The target is thioredoxin-dependent peroxiredoxin, with the sequence: MAKNLYMLPEGLPEPQDDGACDHLQGMAVPSLALPSTGKETVDLSAISGTAVVFFYPMTGKPEQPPMRGWNKIPGARGCTTQCCAFRDRYPEFQQMGVEVYGVSAQPLEDQRETVARLRLPYPLLNDSELKLAQALELPTFDYDQSRYIKRLTLLIEGGVIRQVYYPVFPPHLNPTDILTKLRR

The starting minibinder has the sequence: MVDYKKMTEEELMQYIIQGYKELKRAADESGNFTKAVEEILLGATLAMDAPSIESLQIVVKMLQEHRQ

The predicted pose of the binder on its target:
């Protein structure tokens, strides 16, 4: 697949570090059972090992043009490319014993469509009620009467946040950045 | 076959939307996804996620070549 298909077009607004995630490092993940695209709910605080948890606004579908005004929201584009980038690097995370999860406030049925269409080998978890986002005080934005979680990634070890990636830009390089740091 | 290099961004997107739907339907009905089909479907998904003239042209070219 051509590498430039993962790259965002030039001229999209870049998200800036507004400090909204400065409090996260060292926090314990709250005990919340999240709906999952897999068979069972997932409580991120109960994972005994290491997990990468990427938060994303929402995935689009190739059967529809991009949502109106979405290009003007910094960091909103690239959910599908981020999911695919984690899929492409998933064997490397597996070799290191690192679990991968994506989290979004979009409807669970849309997450199920995303997993099926992209053949993701890892589950997406649902925070449409914003319970996890509120408990962690994650940055959000509003679009078309819905609230979405901004793009950020957490490395969680034994239920404690050890690394924070925020802002995440471009989204397709997020797995590379994490793997580079893990291999040090 | 329309020259994708002369198409507008909107024309490219509409071609991909229709091409994706037709290709996905055919693949679902057969129950089999060849590597070529999967690469085109993935390409459409990526290009429509963050469209540019260049990315859309790549996918339209793939769709046109598949039809041949």
């Amino acid at each position: 697949m051509a590498k430039n298909l993962y790259m965002l077009p030039e001229g999209l607004p870049e998200p800036q570090d507004d400090g909204a995630c400065d409090h996260l490092q060292g926090m314990a993940v709250p005990s919340l059972a999240l709906p999952s695209t897999g068979k069972e709910t997932v409580d991120l605080s109960a994972i005994s090992g290491t997990a990468v948890v990427f938060f994303y606004p929402m995935t689009g579908k190739p059967e529809q043009p991009p949502m109106r005004g979405w290009n003007k929201i910094p960091g909103a584009r690239g959910c599908t490319t981020q999911c695919c980038a984690f899929r492409d690097r998933y064997p490397e995370f597996q070799q290191m014993g690192v679990e991968v999860y994506g989290v979004s406030a979009q409807p669970l049925e849309d997450q199920r469509e995303t997993v099926a269409r992209l053949r993701l080998p890892y589950p997406l978890l649902n925070d449409s009620e914003l319970k996890l986002a509120q408990a962690l005080e994650l940055p959000t934005f509003d679009y078309d009467q819905s609230r979405y979680i901004k793009r950020l990634t957490l490395l969680i070890e034994g239920g404690v946040i050890r690394q924070v990636y925020y802002p995440v830009f471009p989204p397709h390089l997020n797995p590379t950045d994490i793997l580079t740091k893990l291999r040090r | 076959m329309v020259d994708y290099k002369k198409m507008t961004e909107e024309e490219l997107m509409q071609y991909i939307i229709q091409g994706y739907k037709e290709l996905k339907r055919a693949a679902d009905e057969s129950g089999n996804f060849t590597k070529a089909v999967e690469e085109i479907l993935l390409g459409a998904t990526l290009a429509m996620d963050a469209p540019s003239i260049e990315s859309l042209q790549i996918v339209v070219k793939m769709l046109q070549e598949h039809r041949q």

All structures here are computed rather than measured, and each effect on binding is a prediction drawn from them.

Introduced into the starting design, which serves as the first parent, K21D produces a large loss in predicted binding. In the parent, K21 of binder helix 1 rests against target E63. The variant has no reliable bound model, but a short, negative side chain beside a glutamate plausibly replaces attraction with repulsion. K21 is retained.

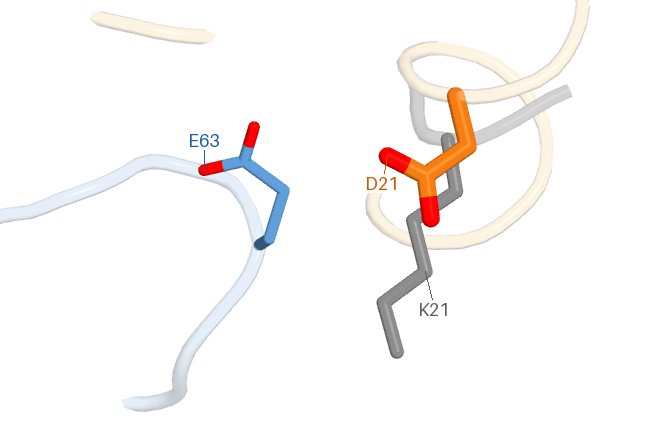
The K21D swap beside target E63, with the old side chain in gray, the new one in orange and the target in blue. Throughout, dashed lines are the polar contacts of just the one model drawn; the text goes by what most predictions agree on, which may be fewer bonds.

In the variant combining D49Y and A50E, predicted recognition of the target is far poorer. Binder D49, in helix 2, normally hydrogen-bonds to the backbone of target T80 and T81, while A50 in the following loop lies against target L8. The variant cannot be placed with confidence. Either a bulky ring at a polar site or a charge beside leucine could be responsible, and both swaps are dropped.

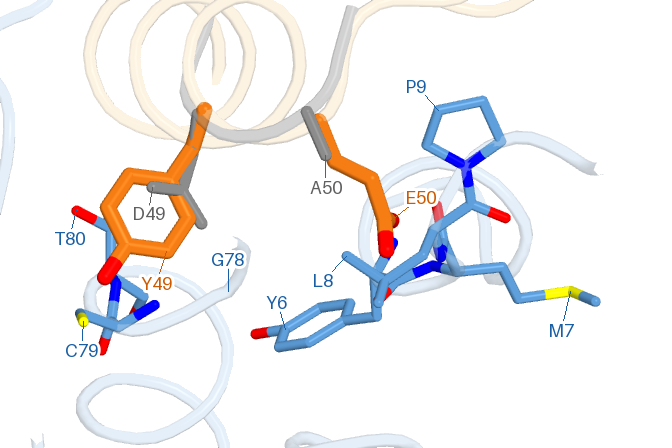
D49Y and A50E laid onto the parent's pose, near target L8, P9, G78 and T80.

After A44V, the binder is expected to hold the target more loosely than the parent does. Both alanine and valine at this helix 2 position only graze target P62, so the contacts do not explain the loss. A new hydrogen bond between binder T45 and target R117 is not enough to offset it, and A44 stays.

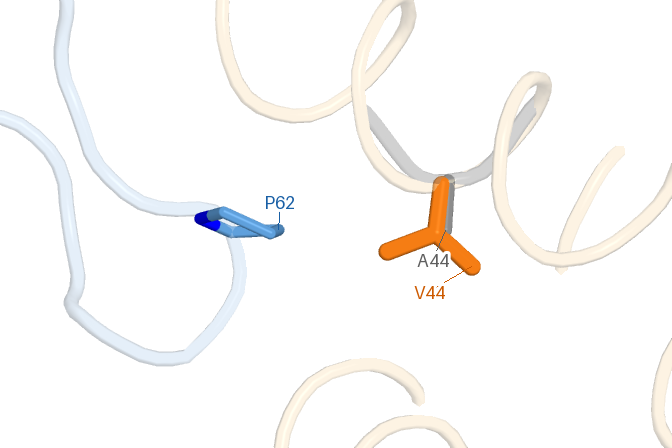
The A44V swap next to target P62.

Placed in helix 1, M13E produces a gain in predicted binding, and this variant becomes the parent. Glutamate lies against target P66 just as methionine did, and the differences arise in helix 2. Binder M48 reaches target P66, and binder L46 trades target C84 for T80. Binder D49 leaves target G78 and exchanges its hydrogen bond to the T81 backbone for one to the G60 backbone. The binder appears to settle differently, although no single contact accounts for the gain.

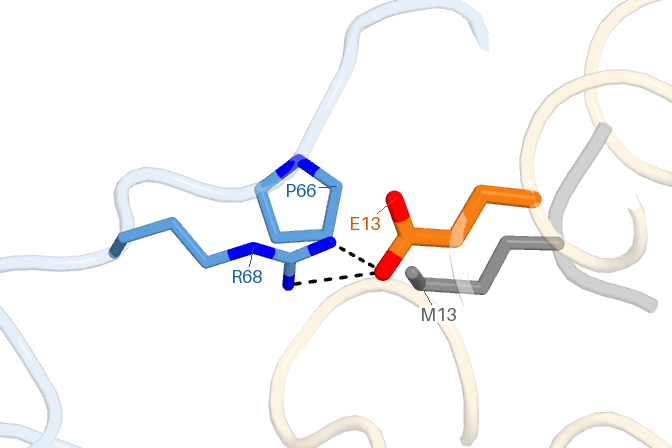
The M13E swap with target P66 and R68.

In the A26R variant, modelled recognition is far poorer, and the swap is discarded. Neither residue at this helix 1 position makes a lasting contact with the target, so the interface offers no explanation. A long, charged side chain may disturb the binder's own packing.

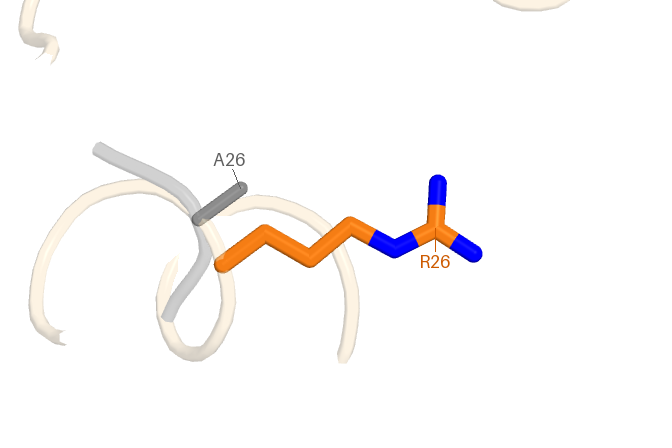
The A26R swap, with no target residue close enough to be drawn.

After P51Y, the binder is predicted to grip the target much more loosely. P51 sits in the loop after helix 2, where it meets target P66, and without it no dependable complex emerges. Proline both constrains the backbone and offers a compact nonpolar surface, a combination that tyrosine probably cannot reproduce. The parent keeps P51.

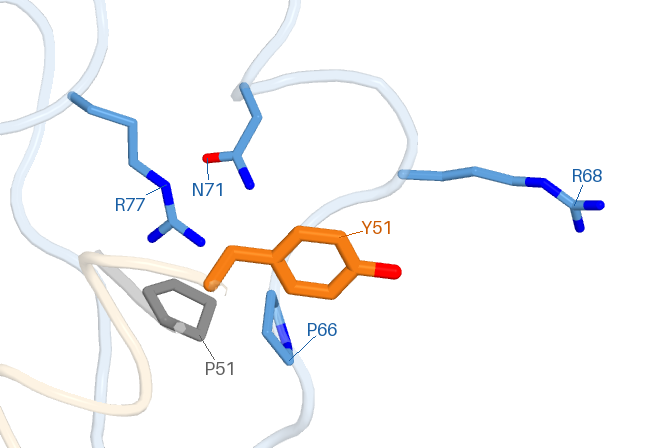
The P51Y swap among target P66, R68, N71 and R77.

Introduced into helix 3, I58A weakens predicted binding and is not kept. Isoleucine leans on target L5, whereas alanine makes no steady contact, and binder D49 also loses its hydrogen bond to the backbone of target G60. The simplest inference is that a methyl group is too short to maintain this hydrophobic contact.

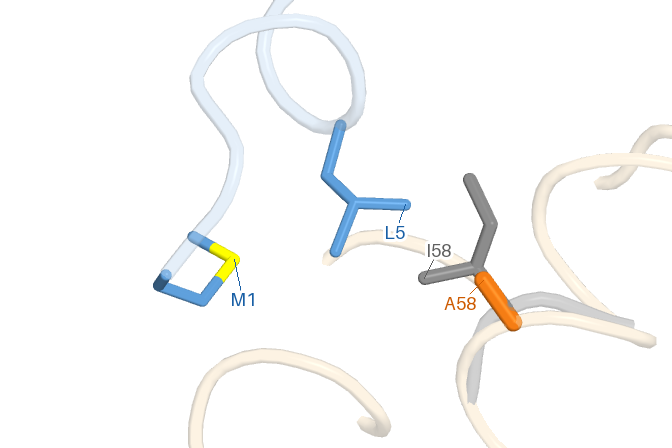
The I58A swap near target M1 and L5.

With E10N and T45V together, computed recognition is far poorer, and neither swap is carried forward. Binder E10, in helix 1, has no stable partner on the target, while T45, in helix 2, sits against target T80 and L118. Valine resembles threonine in shape but lacks its hydroxyl, which suggests that polarity matters at position 45. The variant's placement is uncertain, however, and an effect of E10N cannot be excluded.

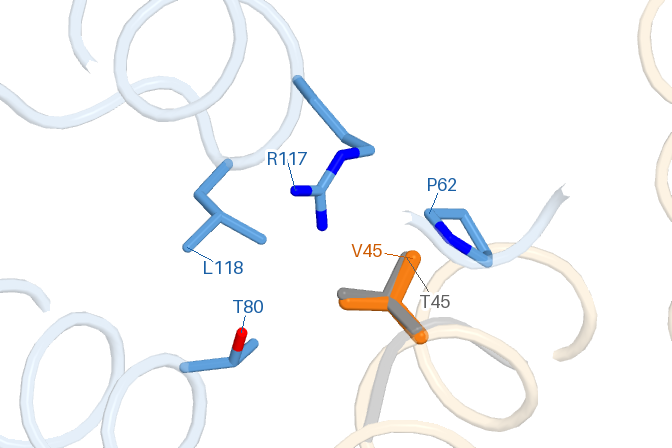
The T45V swap with target P62, T80, R117 and L118.

After M48L in helix 2, the modelled hold on the target is much looser than the parent's, so methionine stays. M48 spans target P62 and P66, whereas leucine reaches only P62. Nearby, binder L46 shifts from target T80 to C84, and binder D49 gains contact with target G78 but loses its hydrogen bond to G60. Leucine's shape may fit poorly here, though these modest changes do not explain so large a loss.

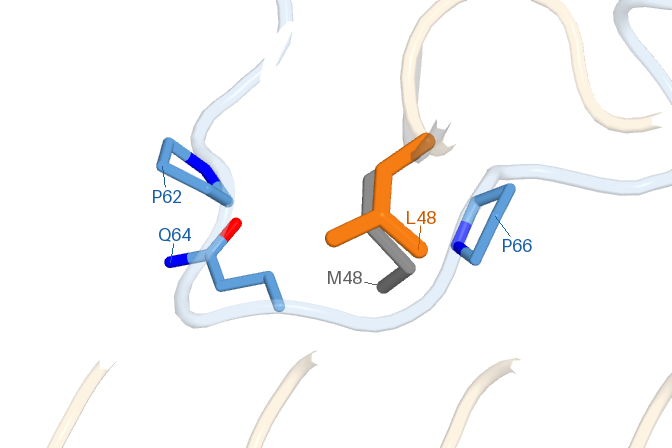
The M48L swap facing target P62, Q64 and P66.

Made in the same parent, D49G produces a large loss in predicted binding and is rejected. The aspartate hydrogen-bonds to the backbone of target G60 and T80 and to the T80 side chain, and its own backbone bonds to target R77. A carboxylate is well suited to accepting hydrogen bonds from backbone amides and hydroxyls. Glycine presumably removes this anchor, and no convincing bound arrangement is found.

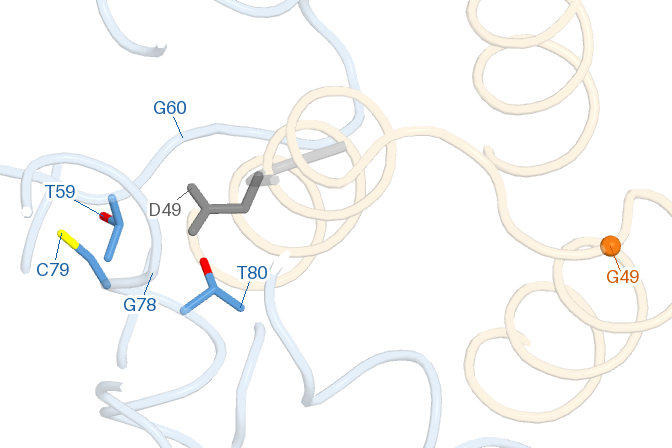
D49G laid onto the parent's pose, with target T59, G60, G78, C79 and T80.

In the L42F variant, predicted recognition is poorer. Binder L42, in helix 2, only brushes target Y6, C84 and R87, while phenylalanine presses against target M1, Y6 and C84. Binder A50 and P51 also gain contact with target R77, but binder L46 loses target T80. The ring may fill its own site at the expense of the neighbouring fit, so added contact need not be beneficial. Leucine remains.

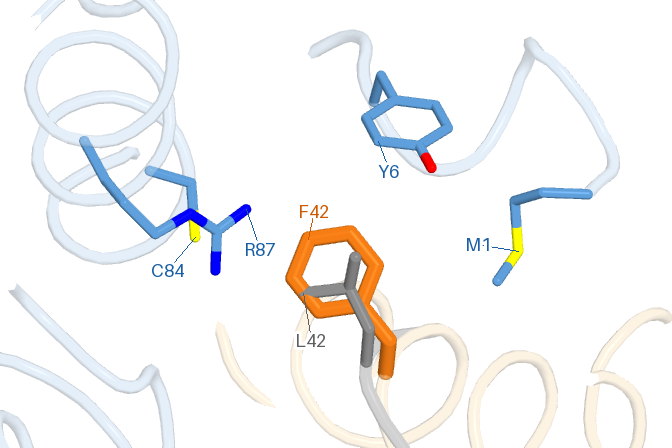
The L42F swap among target M1, Y6, C84 and R87.

After L42M and A50L, the binder is expected to hold on far more loosely, and the parent is unchanged. Both original residues touch the target only lightly, L42 near target Y6, C84 and R87, and A50 near target L8, P9 and R77. Leucine might crowd the binder's loop, but there is no trustworthy model of the complex, and the effects of the swaps cannot be separated.

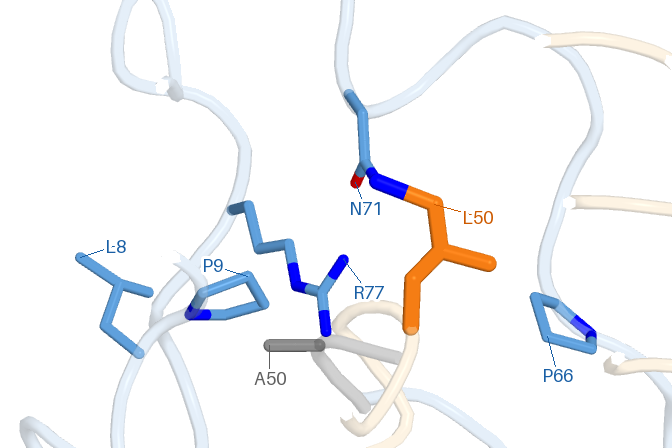
The A50L swap near target L8, P9, P66 and R77.

Introduced together, L42D and D49Q sharply reduce predicted binding, and both are set aside. The first puts a charge near target Y6 and C84, and the second replaces the carboxylate that bonds to target G60 and T80 with a longer, neutral amide. Either could be damaging, and the variant adopts no well-defined position that would distinguish them.

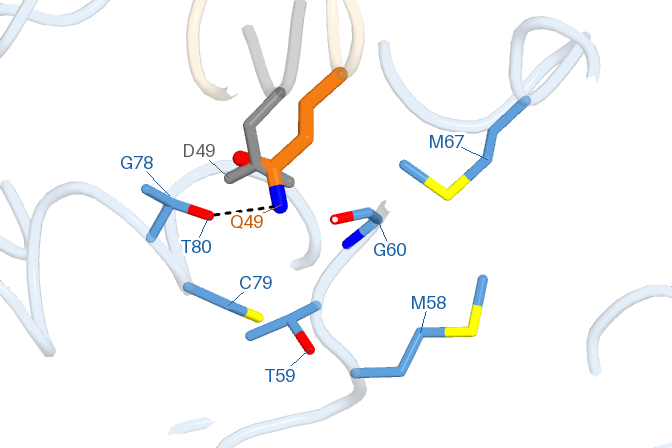
The D49Q swap with target T59, G60, G78, C79 and T80.

In the E13L variant, modelled recognition is intact but no better, so E13 stays. Leucine keeps the contact with target P66. Binder L46 returns from target T80 to C84, while binder D49 regains target G78 and the T81 backbone, giving up hydrogen bonds to the G60 backbone and the T80 side chain. Neither a charge at position 13 nor this exact bonding pattern therefore seems essential.

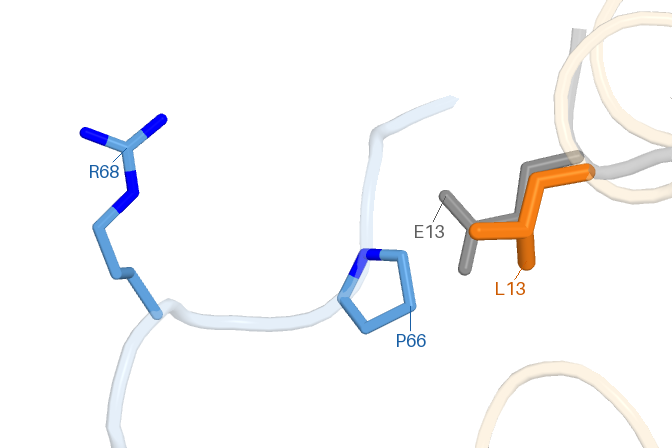
The E13L swap beside target P66 and R68.

After E39D and T45S, both in helix 2, the binder is predicted to hold the target much more tightly, and this variant becomes the parent. E39 had no persistent contact, whereas D39 lies against target M1. S45 gives up threonine's packing against target T80 and L118 and hydrogen-bonds to target R117. Serine keeps the hydroxyl without the methyl group, which may let it meet the arginine with less crowding. Neither swap is tested alone, so the gain belongs to the pair.

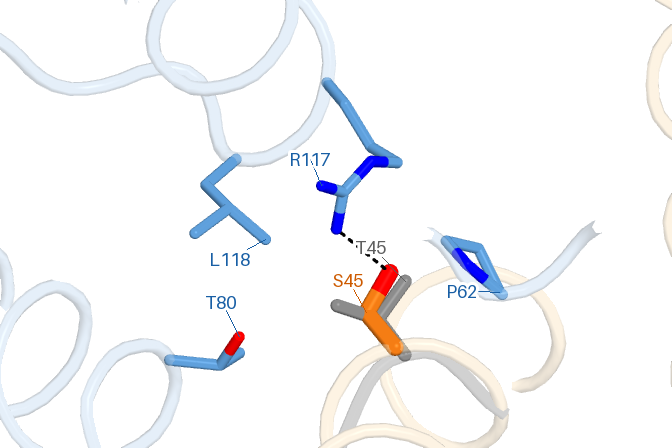
The T45S swap among target P62, T80, R117 and L118.

Introduced into this new parent, E13W and D49Y produce a large loss in computed binding and are not adopted. Tryptophan adds bulk beside target P66, and tyrosine removes a carboxylate that now bonds to the backbone of target G60, C79 and T80. The complex cannot be modelled reliably. The earlier loss with D49G makes position 49 the likelier cause, although E13W may contribute.

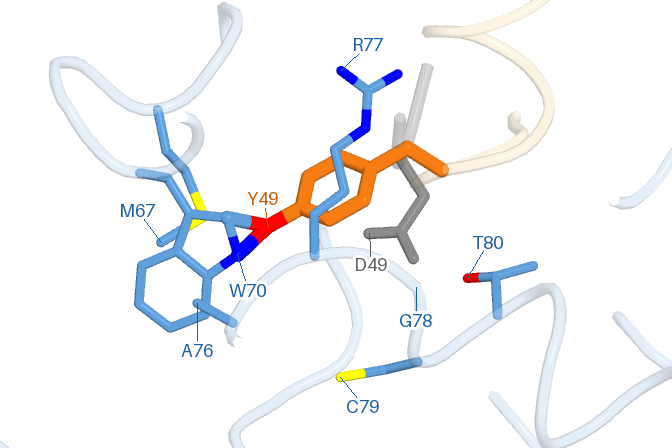
The D49Y swap near target W70, R77, G78, C79 and T80.

In the D49E variant, predicted recognition is poorer, and aspartate is retained. Glutamate preserves the hydrogen bonds to target G60, R77, C79 and T80 and adds packing against C79, so no missing contact explains the decline. The carboxylate seems sufficient to maintain the network, but the extra methylene may fit only with some strain.

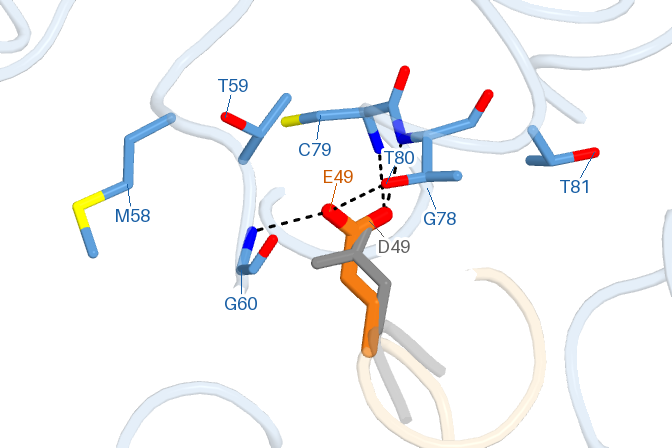
The D49E swap with target G60, G78, C79, T80 and T81.

After M48I, the binder is expected to hold the target about as tightly as the parent does, and M48 stays. Isoleucine keeps target P62 and loses P66, while binder V59 in helix 3 gains contact with target L5. Leucine also lost P66 and fared much worse, albeit in an earlier parent, so side-chain shape or context probably matters more than that contact.

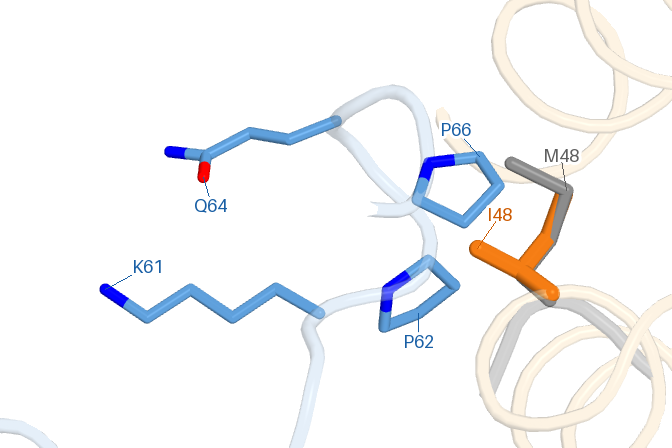
The M48I swap facing target K61, P62, Q64 and P66.

The best design overall carries M13E, E39D and T45S. Its interface is modelled with confidence, and it is predicted to bind far better than the starting design.

Its sequence is: MVDYKKMTEEELEQYIIQGYKELKRAADESGNFTKAVEDILLGASLAMDAPSIESLQIVVKMLQEHRQ

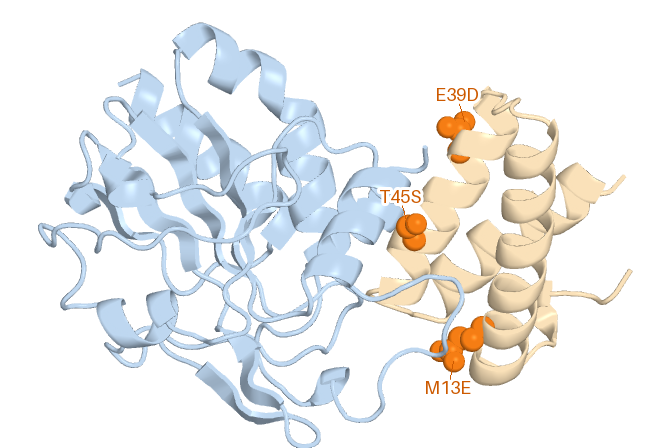
The final complex, with the target in pale blue, the binder in pale orange and the side chains changed by M13E, E39D and T45S as orange spheres.

The predictions favor a binder anchored by aspartate at position 49, whose short carboxylate meets the backbone of target G60, C79 and T80. Glutamate is a poorer substitute, and every variant lacking a carboxylate there fares far worse. Along the same helix, they favor the pairing of D39, against target M1, with a small hydroxyl-bearing residue at 45, bonded to target R117. Binder E38 forms a salt bridge with target R119, and binder L46 covers target L5, Y6, T80 and T81, although neither is varied.

The target loop from P62 to P66 is met by binder E13, I17, Y20, K21, M48 and P51. Here the models prefer lysine to aspartate opposite target E63, glutamate or leucine to methionine at 13, methionine or isoleucine at 48, and proline at 51. Position 58 appears to need a hydrophobic side chain long enough to reach target L5. The predictions argue against leucine at 48, aromatic rings at 42 or 51, and replacing the alanines at 26 and 44 with arginine and valine, respectively, even though those alanines have little or no contact with the target.